The target is a rhodanese-like domain-containing protein from Sporichthya.

Target sequence: MTVTAVSPCLGFDLDAPVLSLSRSALLEAQARGAVVLDTRDAERFAAGHWPGSVNIALDGPFALQATLAFCGNAEIALICDPGTEVEARNQLGGLGLHRVCGVLAGGLGPLDAHRLVTGLANESARTA

Starting minibinder sequence: SRRVRLGNRVYPEEEFLRMAREKYRRDPSFKERLERIRDFPIVSEEEKELARLQLEAVEEVAQ

Folding the sequences together gives this model.
């Protein structure tokens, strides 16, 4: 070991695009154990969300909530409002959560309705 | 007793601090993550204050 690993502020390229995931790629990530993190507000999450996803609103206390929710080696796949993907990835990366494998291309839309579930995060997390 | 709001949830302060101590014991990198939050450019001062409260509790058990 050469140098004491000081808390790295950001160990990644802040300007890099976030890899877009197709619906099938998101399912594959979820199947291998990635947590699907939905960063939309709680009201829209409750109205319809990806089964098994976790909600932490980007416009709330996102950094502290993510810090409490995840271990440092968690693999994360994102669902975001379009245009917020880089900010979400960068906040997670700043916390040391570097394993963001991508973001659902275009966010959730009307064509996803058949696969979405309703309910608060607690209720959805219990349902298999 | 004092109450703390984090997002949509409200906790007694002692529970909020206990959560931090427990998280730290299971995942020591949690302390580093709390320290990083103070440097985030878009985090509100209210969220930073909550992180400072948890960091203080973690530092007490890290001694």
């Amino acid at each position: 070991m050469t140098v004491t690993a000081v808390s790295p502020c950001l160990g990644f390229d802040l300007d890099a695009p976030v890899l877009s995931l197709s619906r099938s790629a998101l399912l594959e990530a979820q199947a291998r154990g990635a947590v699907v993190l939905d960063t939309r507000d709680a009201e829209r999450f409750a109205a319809g969300h990806w089964p098994g996803s976790v909600n932490i609103a980007l416009d709330g206390p996102f950094a502290l909530q993510a810090t409490l929710a995840f271990c440092g080696n968690a693999e994360i796949a994102l669902i975001c409002d379009p245009g917020t993907e880089v900010e979400a990835r960068n906040q997670l990366g700043g916390l040391g959560l570097h394993r963001v494998c991508g973001v659902l291309a275009g966010g959730l839309g009307p064509l996803d309705a058949h696969r979405l579930v309703t309910g608060l995060a607690n209720e959805s997390a219990r349902t298999a | 007793s004092r109450r703390v709001r984090l997002g949509n949830r409200v906790y007694p302060e002692e529970e909020f601090l206990r959560m931090a101590r427990e998280k730290y014991r299971r995942d020591p990198s949690f302390k580093e993550r709390l320290e990083r939050i103070r440097d985030f450019p878009i985090v509100s001062e209210e969220e930073k204050e909550l992180a400072r409260l948890q960091l203080e509790a973690v530092e007490e058990v890290a001694q």

All structures and binding outcomes described here are computed predictions, not experimental measurements.

Trial 1 swaps E to H at position 47, in the binder's third helix, and scores below the starting design, which remains the incumbent. E47 lies against target P61 and L64 and hydrogen-bonds to the backbone of A63 and L64. Histidine keeps only the P61 contact, probably because it cannot match a carboxylate as a partner for backbone NH groups.

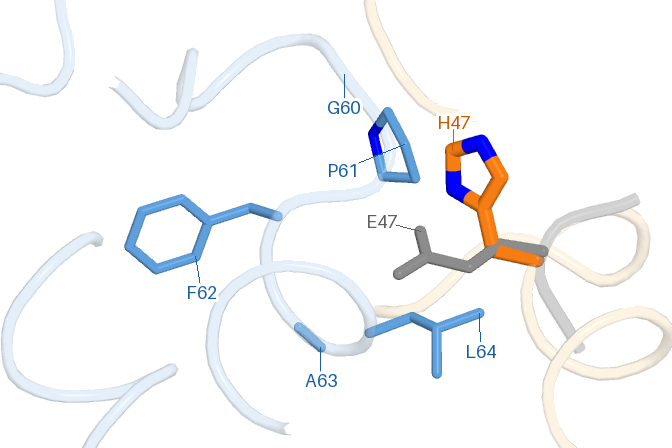
E to H at position 47, with the old side chain in gray, the new one in orange and target G60 to L64 in blue. These views use one predicted model apiece and draw its polar contacts as dashes; only those that persist from model to model count as bonds in the text.

Trial 2, K to Y at position 23 in the first helix, scores far below the incumbent. The lysine rests on target L68 and hydrogen-bonds to the backbone of L68 and F70. With tyrosine the binder cannot be placed reliably; a rigid ring may not fit where the slender lysine does.

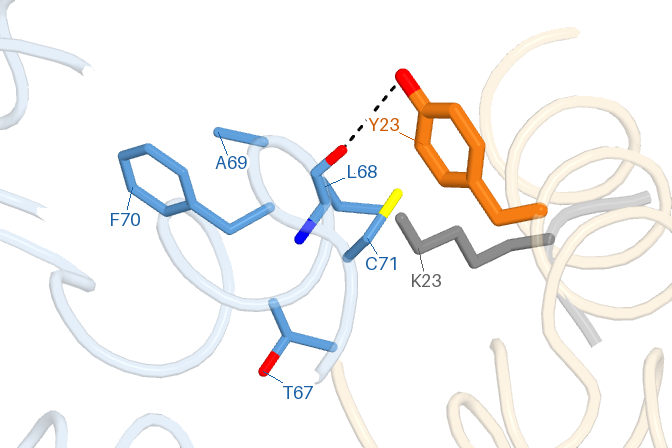
K to Y at position 23, beside target T67 to C71.

Trial 3 combines E to D at position 32, in the second helix, with L to W at position 50, in the third, and falls far below the incumbent. Neither acid at position 32 consistently reaches the target, and tryptophan meets target L64 as leucine did. Contacts shift elsewhere: binder I37 gains target T67, for example, while binder L6 loses L64 and binder K23 loses its bond to F70. The larger ring may displace the binder, but neither swap is tested alone.

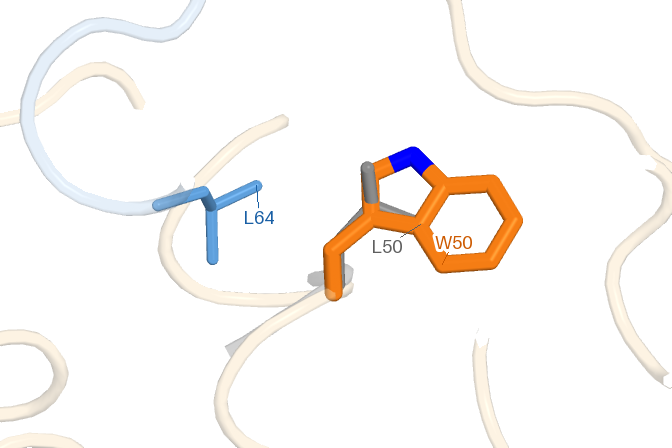
L to W at position 50, beside target L64.

In trial 4, E to M at position 47 scores far below the incumbent. Methionine touches target P61, A63 and L64 but forms none of glutamate's backbone hydrogen bonds. Nonpolar contact appears to be a poor substitute for them.

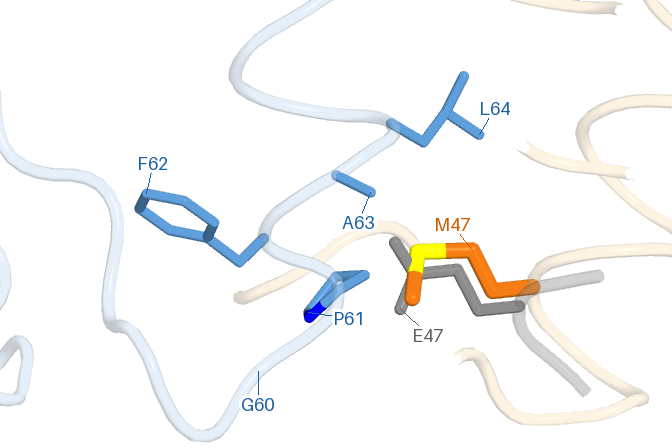
E to M at position 47, with target G60 to L64.

Trial 5 pairs N to V at position 8, in a loop, with K to F at position 23, and the result is far below the incumbent. Valine gives up a faint contact with target A42. Phenylalanine stays against target L68, but its side chain cannot hydrogen-bond to the backbone. This fits a poor tolerance for rings at position 23, although the loop swap may contribute.

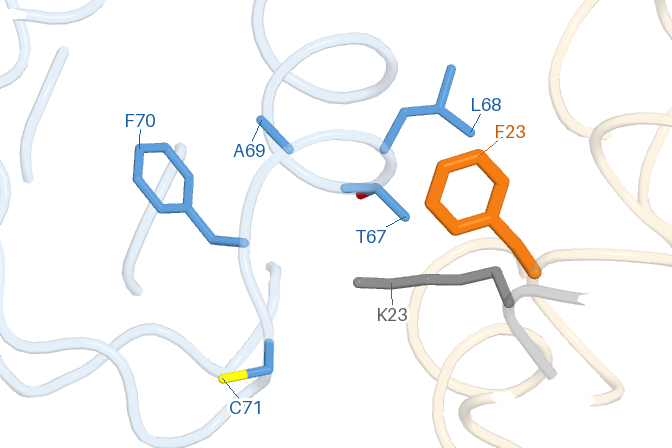
K to F at position 23, with target T67 to C71.

Trial 6, K to M at position 23, scores about level with the incumbent and is not kept. Methionine only grazes target T67, L68 and F70, so lysine's hydrogen bonds seem dispensable. The earlier results with aromatics more likely reflect shape, since lysine and methionine are both flexible and unbranched.

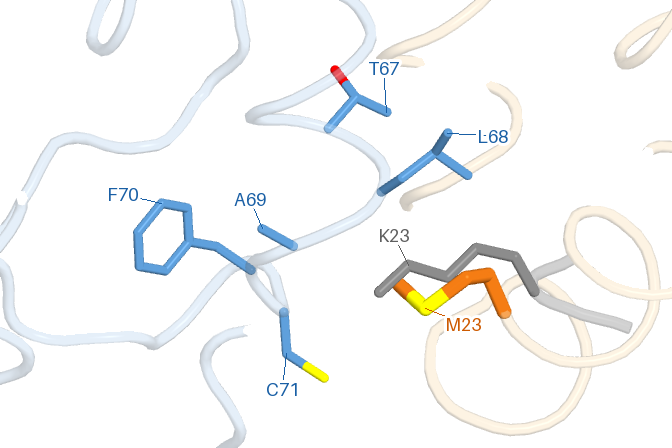
K to M at position 23, near target T67, L68 and F70.

Trial 7 makes two swaps, G to A at position 7 in a loop and R to K at position 33 in the second helix, and lands far below the incumbent. Binder G7 lightly touches target P61 and Q65, while binder R33 lies along T67 and L95 and hydrogen-bonds to the F70 backbone. The variant has no dependable placement. The loop may need glycine's backbone freedom, or lysine may lack arginine's reach; the trial cannot separate these.

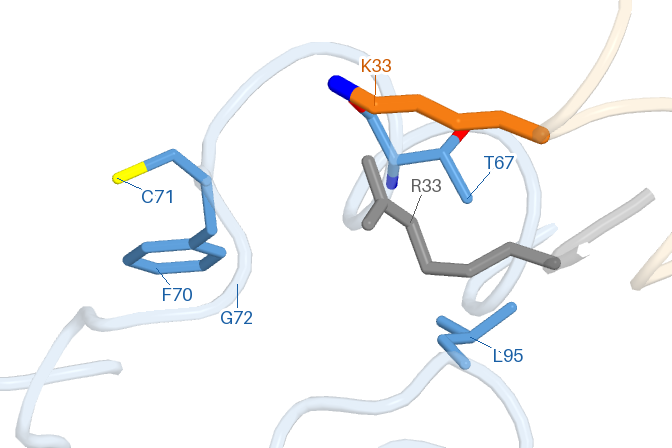
R to K at position 33, near target T67, F70 and L95.

In trial 8, L to F at position 6, in the first strand, scores above the incumbent and is carried forward. Phenylalanine retains leucine's contacts with target P61, L64 and Q65 and extends to L68. Nearby, target A63 gains contact with binder E47 and loses it with binder F40. The broader ring probably covers this largely nonpolar patch more fully.

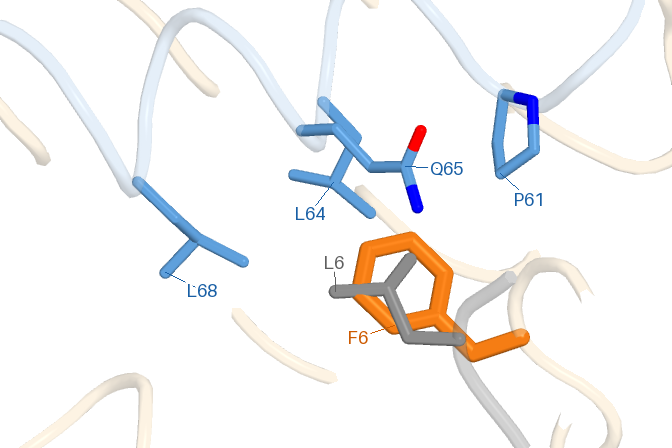
L to F at position 6, with target P61, L64, Q65 and L68.

Trial 9 swaps F to M at position 40, in the loop after the second helix, and comes out above the incumbent, replacing it. Both side chains meet target Q91 and G94, but methionine exchanges L10 for L95, and binder I42 picks up target E87. A flexible chain may let this loop settle more comfortably against the target helix.

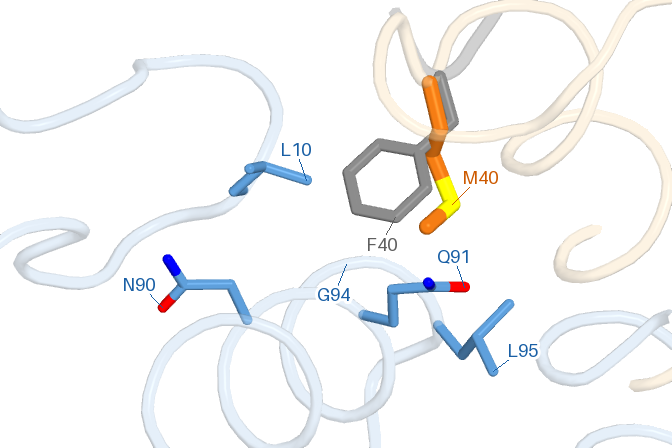
F to M at position 40, near target L10, Q91, G94 and L95.

Trial 10, M to D at position 40, scores below the incumbent, so methionine stays. Aspartate loses the hold on target Q91, G94 and L95, and binder I42 parts from target E87 and Q91. A short, charged side chain presumably favors water over this surface.

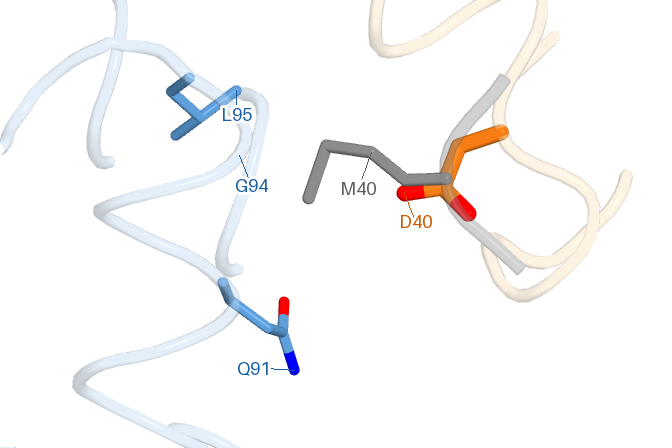
M to D at position 40, with target Q91, G94 and L95.

In trial 11, A to G at position 20, in the first helix, scores roughly even with the incumbent, and alanine is retained. Neither residue makes a lasting contact with the target, which may explain why removing the methyl group matters little.

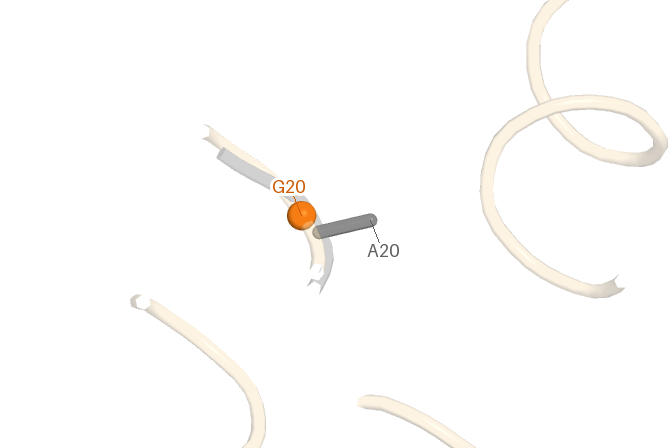
A to G at position 20, with no target residue near enough to be drawn.

Trial 12 combines F to S at position 30, in the second helix, with V to F at position 43, in the following loop; the pair scores above the incumbent and both are kept. Serine gives up the ring's packing against target T67 and L68, leaving a slight touch on T67. Where valine only brushed target A63 and Q91, phenylalanine sits against both and reaches G94 and L95. Binder M40 moves from target Q91 and L95 toward C9, and binder I42 loses E87, while binder D27 and L50 gain target C71 and L64, respectively. The new ring is a plausible source of the gain, but its effect is not isolated.

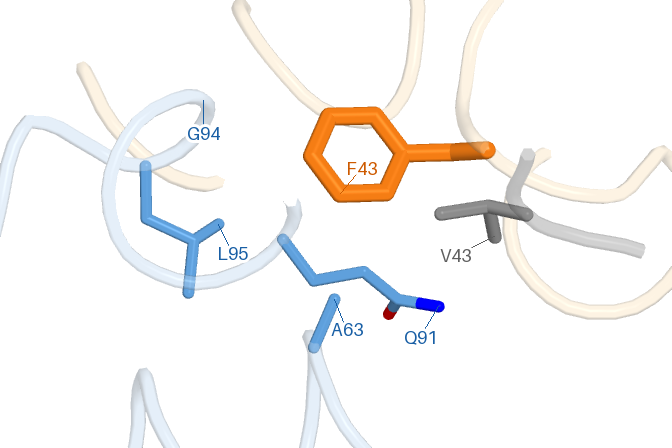
V to F at position 43, with target A63, Q91, G94 and L95.

Trial 13, E to K at position 47, scores far below the incumbent. Glutamate still hydrogen-bonds to the backbone of target A63 and L64, whereas the lysine variant yields no trustworthy complex. Putting a positively charged donor in place of an acceptor probably conflicts with those backbone NH groups.

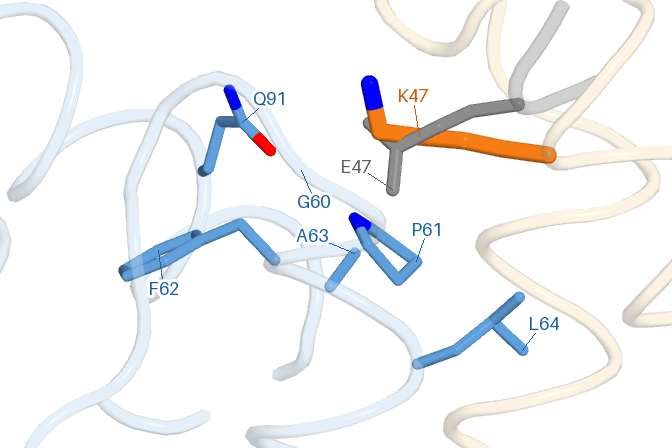
E to K at position 47, near target G60 to L64 and Q91.

In trial 14, A to R at position 51, in the third helix, drops the design far below the incumbent. Alanine just reaches target L64, and with arginine the binder's position is uncertain. There may be too little room for a long, charged side chain, though the contacts do not establish this.

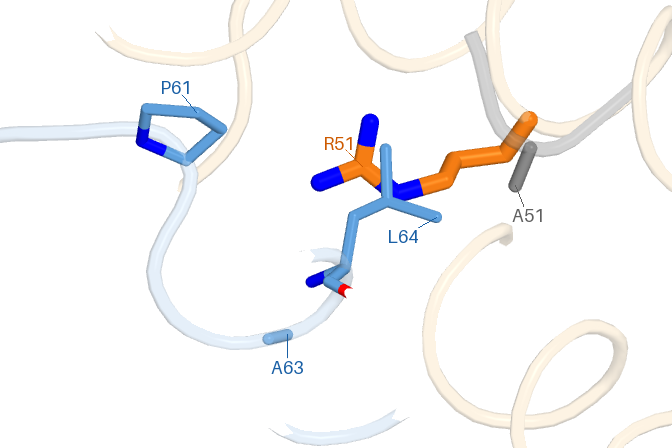
A to R at position 51, with the variant overlaid on the earlier design's pose beside target P61, A63 and L64.

Trial 15 joins A to S at position 20 with R to I at position 33 and scores far below the incumbent. Binder A20 now skims target L68, and binder R33 spans T67 and L95, hydrogen-bonding to the L95 backbone. No reliable arrangement emerges for the variant. Isoleucine lacks arginine's length and polar tip, which points to position 33 as in trial 7, but again a second swap clouds the inference.

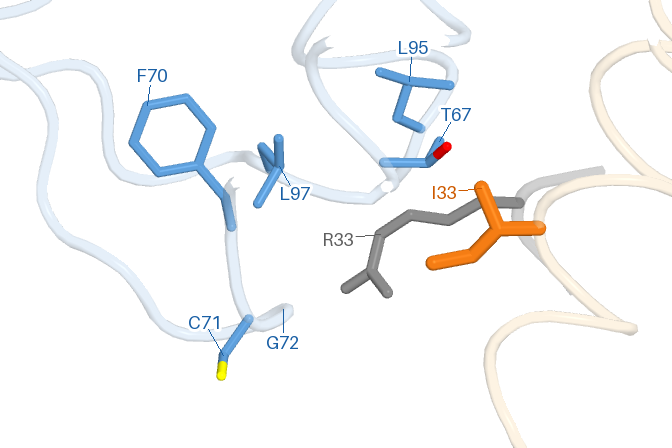
R to I at position 33, near target T67, F70 and L95.

Trial 16, R to N at position 36 in the second helix, scores about the same as the incumbent and is not adopted. Asparagine preserves the hydrogen bond to the backbone of target G94 but loses contact with L95, suggesting that this extra packing adds little.

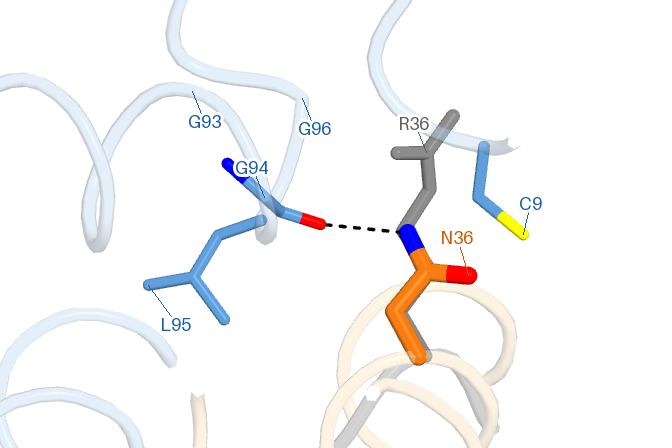
R to N at position 36, with target C9 and G93 to G96.

The best design is that of trial 12, which scores far above the start and has a confidently predicted interface. It carries L to F at position 6, F to S at position 30, F to M at position 40 and V to F at position 43.

Final sequence: SRRVRFGNRVYPEEEFLRMAREKYRRDPSSKERLERIRDMPIFSEEEKELARLQLEAVEEVAQ

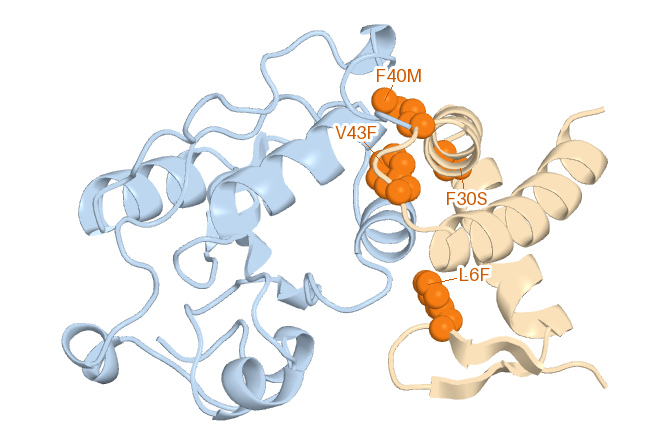
The final complex, with the target in pale blue, the binder in pale orange and side chains that differ from the start as orange spheres.

The predictions favor a binder that combines nonpolar packing with hydrogen bonds to the target's backbone. Phenylalanine suits binder position 6, covering target P61, L64, Q65 and L68, with binder M19 and L50 also meeting that helix. Around target A63, G94 and L95, the favored design has I37, a flexible, nonpolar M40 and an aromatic F43, the last tested only alongside S30. The clearest polar preference is glutamate at position 47, bonded to the backbone of target A63 and L64; arginine at position 33 is favored on less direct evidence. Position 23 accepts slender lysine or methionine, and position 36 accepts arginine or asparagine, both of which bond to target G94.

The predictions disfavor replacing binder E47 with histidine, methionine or lysine, and placing aromatic rings at position 23, aspartate at 40 or arginine at 51. Tryptophan at 50 and alanine at 7 are also suspect, although each appears only with another swap.